# A nanobody against a Moraxellaceae PIN domain-containing protein

A tryptophan in a loop, with a tyrosine beside it, was the landmark of this site on the target, a PIN domain-containing protein from Moraxellaceae. The surrounding helices presented leucines interspersed with polar and charged side chains.

Target sequence: MYLLDTHIVIWLAQEPQKLNERLKALLLNKSIKVYFSTVNLWEVAIKKALGKADFDIDVKLLYQHLIENWYVQLPVLSRHCLLVQNLPLYHKDPFDKLIIAQTMSENFTLITKDTIIPQYPNLKLF

The binder, a 126-residue nanobody, began as: QVQLVESGGGLVQAGGSLRLSCAVSGRTFRRFVIGWFRQAPGKEREFVAGITPVGSRTYVADSAKGRFTISRDNAKNSVYLQMDSLKPEDTALYYCAALLGLLSGAKWSVSEMDYWGQGTQVTVSS

Predicted complex (target, then binder):
Amino acid sequence: MYLLDTHIVIWLAQEPQKLNERLKALLLNKSIKVYFSTVNLWEVAIKKALGKADFDIDVKLLYQHLIENWYVQLPVLSRHCLLVQNLPLYHKDPFDKLIIAQTMSENFTLITKDTIIPQYPNLKLF
Amino acid sequence: QVQLVESGGGLVQAGGSLRLSCAVSGRTFRRFVIGWFRQAPGKEREFVAGITPVGSRTYVADSAKGRFTISRDNAKNSVYLQMDSLKPEDTALYYCAALLGLLSGAKWSVSEMDYWGQGTQVTVSS
């Protein structure tokens, strides 16, 4: 089971041509469950509210399209938040920390373009 | 497998109308941004019209604006191009193409599309 990071969600919404062939093959496989996090929606909403350049994303439409396109919502649970305190201090971005904690807690594989993510002991990367 | 099959081409008088259909196989139809492209003899393939997965946004090239309308029917896994007020310059092989995505902020370029149909010929006589 796979979890999208926010950059991949933004690519799906705005720049789908940036998806590589390996990722496209994964997303087209109907036997594979691909999750998005409520944290993805929250991060996009905050970035849009702050007027970050190059965003033309309606977050309500983004949520609707994710559900209608067979992506599964992963809500934030207390166990996800609690796991954050046990993570190494590699990242300062709270969105990344919580997504990493969710990935580890659910034993998912994280789909990310971030090549700087430290190797966490129990973090699976696509 | 993803397969796209175009239909509805033919010979029509200038000022006439045609409706092209693109049937898309598979359960992943809703995950596709769908576009129509055309290639006139001796010319490069060019964008004509595109539609987002849910159909919330449409895009039409300047050369076809006001004359062509794109729509999708998710129940029939089909996309339609209604072509009105046809001109001899519209004579081309028309292709349906698909790109995996959610919302279209995509560049509508030939190199960015993942899957292509075989094309349907439209000929507009004077």

Numbering runs sequentially along each chain and follows no antibody scheme. Of the binder's recognition loops, CDR1 reached the target's W70 through R31, CDR2 set V54 against the target's H65 and E68, and CDR3 laid several leucines across the helices. Every structure and every effect on binding described here was computed, not measured. Each candidate was built on, and compared with, the best design so far, called the incumbent.

1. In the D114->I variant, the predicted interaction with the target was weakened. In CDR3, D114 had formed a salt bridge with the target's K24, though it also lay near the like charge of E21. Isoleucine can neither pair with a charge nor form a side-chain hydrogen bond, which may explain the loss, but the variant could not be placed reliably on the target.

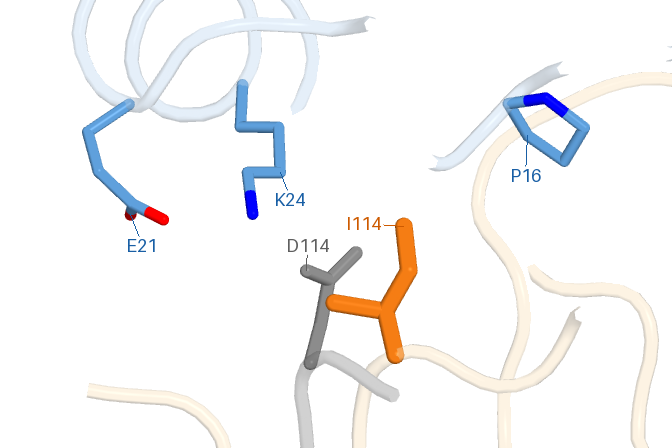
D114->I near target P16, E21 and K24, with the old side chain gray, the new one orange and target residues blue. The close-ups each come from a single predicted structure, whose polar contacts are dashed; the text follows the consensus of the predictions, so the two can differ.

2. R31->L, in the binder's CDR1, was predicted to weaken binding. The arginine had hydrogen-bonded to the backbone of target L27, N69 and W70 and rested against N69 and Y71. No dependable pose emerged for the variant, but leucine's inability to donate those bonds was a likely cause.

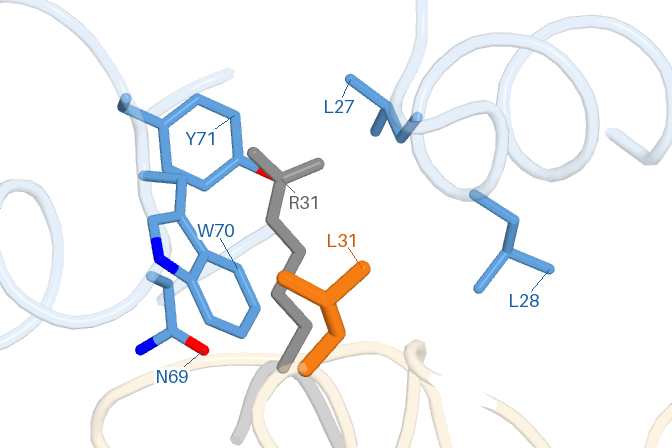
R31->L with target L27, L28, N69, W70 and Y71.

3. Relative to the incumbent, R30->Y with R31->L made the nanobody a poorer predicted binder. R30 had only grazed the target's N69, and the new binding geometry was uncertain. Adding the tyrosine evidently failed to make up for the loss of R31.

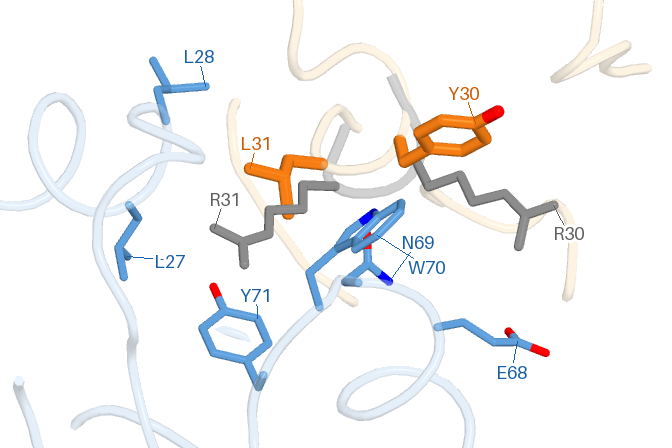
R30->Y and R31->L with target L27, L28, E68, N69, W70 and Y71.

4. With L102->A and L103->F in CDR3, modelled binding was weaker than the incumbent's. L102 had nestled among target L12, H65, L66, N69 and Y71, while L103 lay against A13 and H65. Shrinking one and enlarging the other may have spoiled that fit, though the pose was unreliable and the two effects could not be separated.

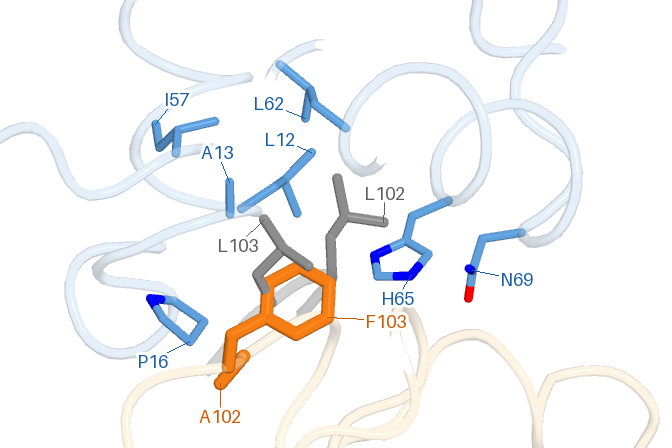
L102->A and L103->F, laid onto the earlier design's pose, with target residues including L12, A13, H65 and N69.

5. As for the E112->W variant, it was predicted to bind better. This CDR3 position lay against the target's Q17 both before and after, so no new partner explained the gain. The broad, uncharged indole ring may simply have covered the glutamine better. This candidate became the incumbent.

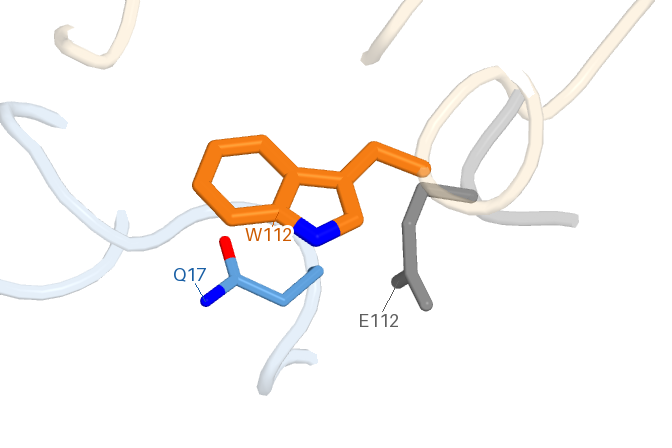
E112->W with target Q17.

6. In the variant carrying L100->I and S104->L, the computed interaction was strengthened. Serine had scarcely reached the target's A13, whereas leucine packed against A13, L61, L62 and H65. I100 kept its hold on target K24, L27 and L28 but lost L19. Elsewhere, binder R31 regained a bond to the W70 backbone, while binder R27 left K30 and L102 lost a backbone bond to H65. Burying more hydrophobic surface plausibly helped, although neither substitution was tested alone. Both were carried forward.

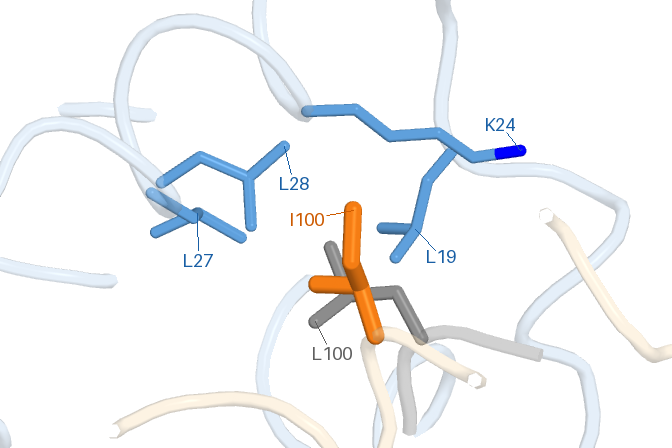
L100->I with target L19, K24, L27 and L28.

7. F32->L in CDR1, together with the reversal I100->L, left predicted binding about as it was. The smaller residue at 32 nearly lost touch with the target's L28, while position 100 still met K24, L27 and L28, and binder R27 returned to the target's K30. Either both substitutions were tolerated or their effects cancelled. The incumbent stayed.

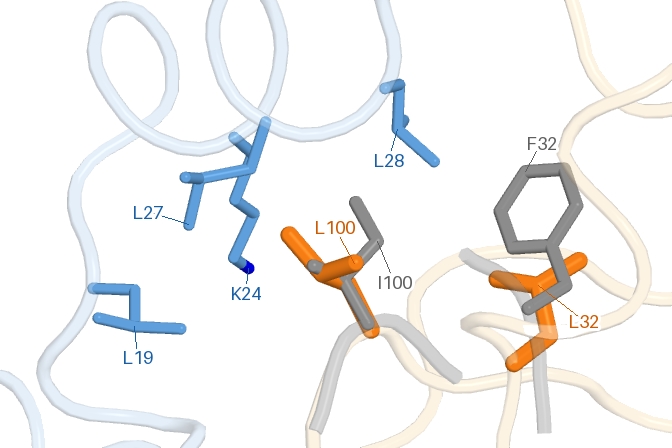
F32->L and I100->L with target L19, K24, L27 and L28.

8. Relative to the incumbent, G101->S made the nanobody a far poorer predicted binder. This CDR3 glycine had only brushed target L12 and N69, and the variant had no trustworthy pose, so contacts did not explain the drop. The loop may have needed a backbone shape that suits glycine, or lacked room for a side chain.

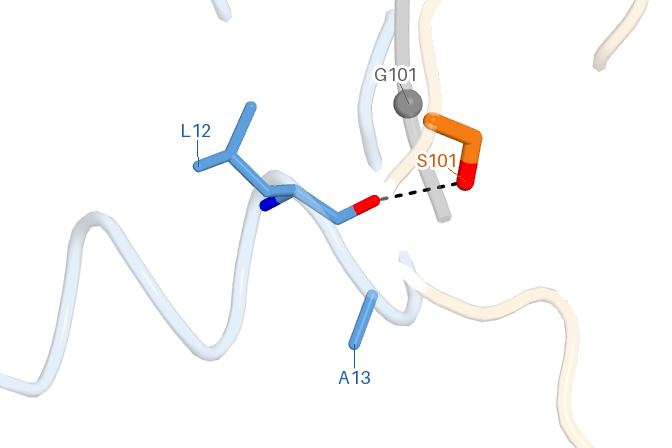
G101->S with target L12 and A13.

9. With D114->H in place, predicted binding was stronger than the incumbent's. Histidine gave up the salt bridge to the target's K24 but still lay against it, and it added both packing and a hydrogen bond to the backbone at P16. Binder I100 also reached target L19, and W112 reached Q14. Since isoleucine had hurt here, shedding the charge seemed insufficient; a ring able to both pack and hydrogen-bond probably mattered. H114 was kept.

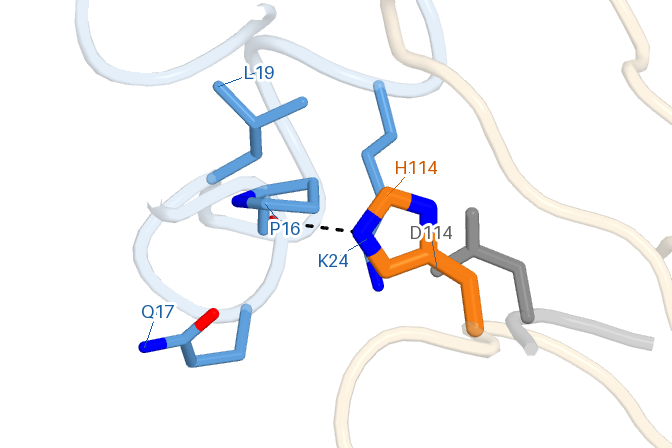
D114->H with target P16, Q17, L19 and K24.

10. In the variant with L102->N and L103->Y, the modelled interaction was greatly weakened. N102 retained the backbone bond to the target's L12 and hydrogen-bonded to N69, while Y103 added packing against H65. Binder P53 and G101 also gained contacts, though R31 lost the target's V34. The new contacts may not have repaid the cost of burying a polar amide between target L12 and L66, but the tyrosine could share the blame.

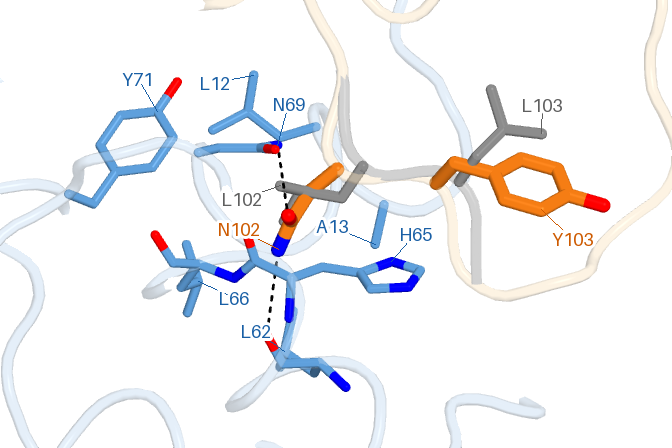
L102->N and L103->Y with target residues including L12, H65, L66 and N69.

11. S111->N, in the binder's CDR3, left computed binding essentially unchanged. Both small polar residues only skimmed the target's Q17, suggesting that this side chain contributed little. The serine was retained.

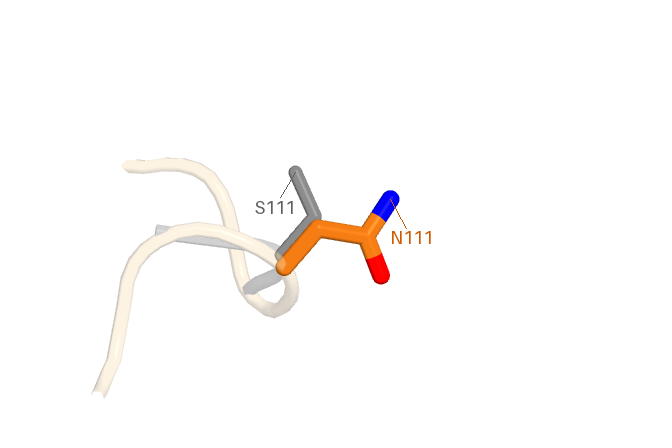
S111->N, with no target residue close enough to be drawn.

12. R31->G made the nanobody a poorer predicted binder than the incumbent. Arginine's bonds to the backbone of target L27, N69 and W70 disappeared, as did its packing against V34, W70 and Y71. Glycine made only glancing contact with L28. As with leucine earlier, the missing ingredient appeared to be a long side chain tipped with hydrogen-bond donors.

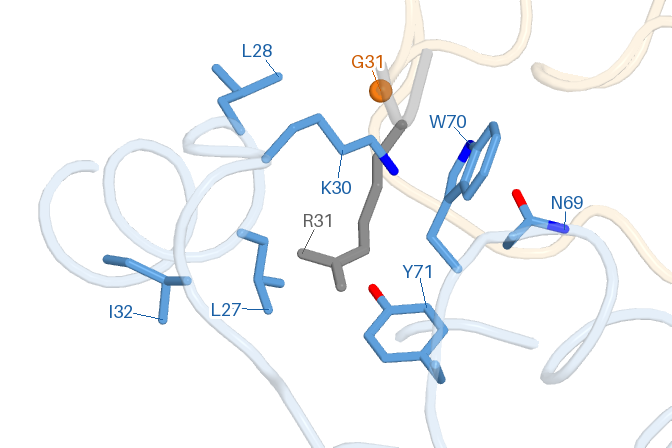
R31->G with target residues including L27, L28, N69, W70 and Y71.

13. With L103->I and L104->I in place, binding was expected to be stronger than the incumbent's. Position 103 kept its backbone bond to the target's H65, and I104 stayed against L61, L62 and H65 while losing A13. These local contacts did not explain the gain. Farther along CDR3, however, the backbones of S111 and W112 formed bonds to the target's Q17, so the beta-branched isoleucines may have adjusted the loop's shape. The pair joined the incumbent.

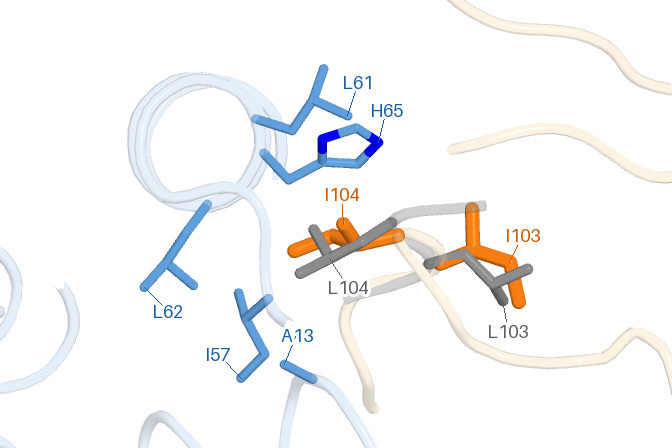
L103->I and L104->I with target A13, I57, L61, L62 and H65.

14. As for the variant combining S56->A and I100->F, it was predicted to bind far worse. In CDR2, position 56 lost a faint contact with the target's E68. F100 added target L12 to its neighbours L19, K24, L27 and L28. Other contacts appeared too, but binder R30 lost its hold on target K30 and W70. The bulky ring may have displaced CDR1, although its effect was not isolated from the alanine's.

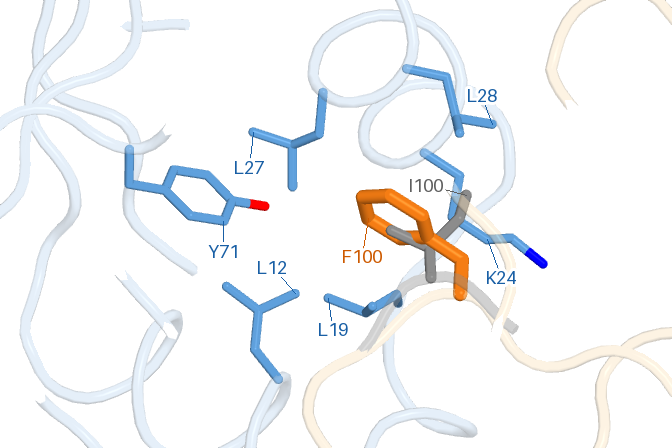
I100->F with target L12, L19, K24, L27, L28 and Y71.

15. In the L102->A variant, the predicted interaction was greatly weakened. The backbone bond to the target's L12 survived, but packing against L12, A13, L66 and N69 vanished, leaving only H65. Binder R30, S111 and W112 also lost hydrogen bonds, while G101 gained one. This single substitution pointed to the leucine side chain itself, probably as the filling for a largely hydrophobic hollow.

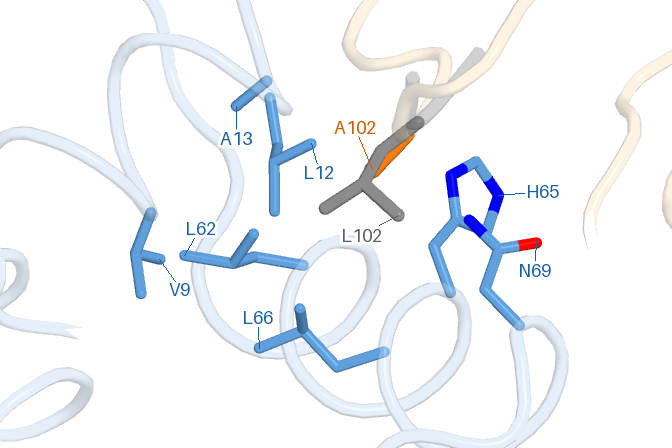
L102->A with target residues including L12, A13, H65, L66 and N69.

16. R31->K with Y115->P sharply weakened modelled binding. Lysine kept the bond to the target's L27 backbone but lost those to N69 and W70, settling against L28 and K30 instead. Binder R30 also let go of K30 and W70. Positive charge alone therefore seemed a poor replacement for arginine's branched head. Proline, however, removed light contacts with target E21, K24 and L28 and may have distorted CDR3, so the cause remained ambiguous.

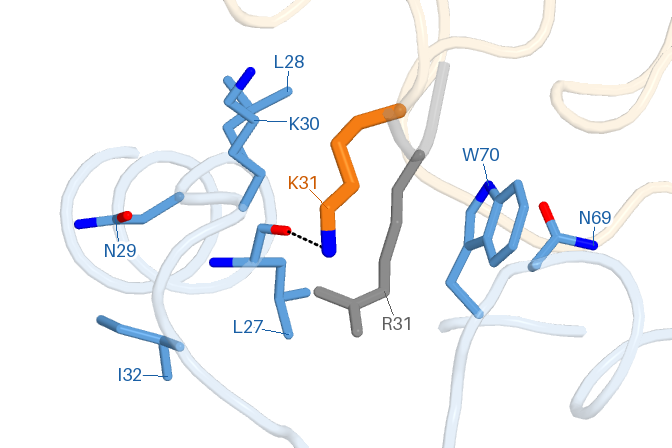
R31->K with target residues including L27, L28, K30, N69 and W70.

The best design overall was candidate 13. It differed from the start by L100->I, L103->I, S104->I, E112->W and D114->H, and it was predicted to bind far better, with a confidently modelled interface.

Final sequence: QVQLVESGGGLVQAGGSLRLSCAVSGRTFRRFVIGWFRQAPGKEREFVAGITPVGSRTYVADSAKGRFTISRDNAKNSVYLQMDSLKPEDTALYYCAALIGLIIGAKWSVSWMHYWGQGTQVTVSS

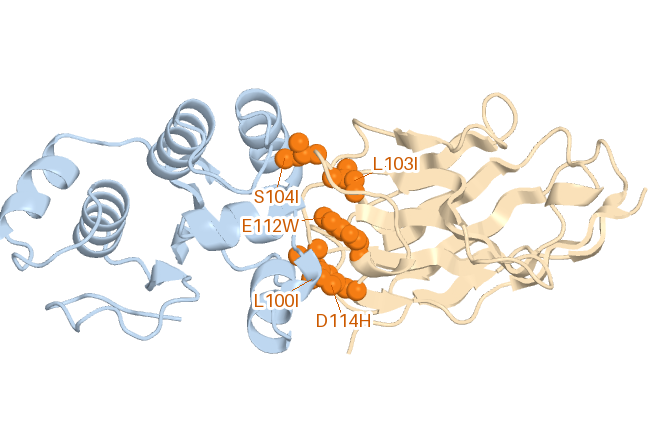
The whole final complex, with the target pale blue, the binder pale orange and side chains that differ from the start as orange spheres.

The predictions favored two anchors on the binder: R31, bonding to the target backbone at L27, N69 and W70, and L102, packed among target L12, A13, H65, L66 and N69. Around that leucine they favored glycine at 101 and aliphatic residues at 100, 103 and 104, with I100 facing target L27 and L28 and I104 covering L61 and L62. Near the target's P16, they preferred tryptophan at 112 and a hydrogen-bonding histidine at 114.

They argued against replacing R31, shrinking L102, adding a side chain at 101 or putting isoleucine at 114. A polar residue at 102 and aromatic rings at 100 or 103 also looked unfavorable, though that evidence came only from paired substitutions.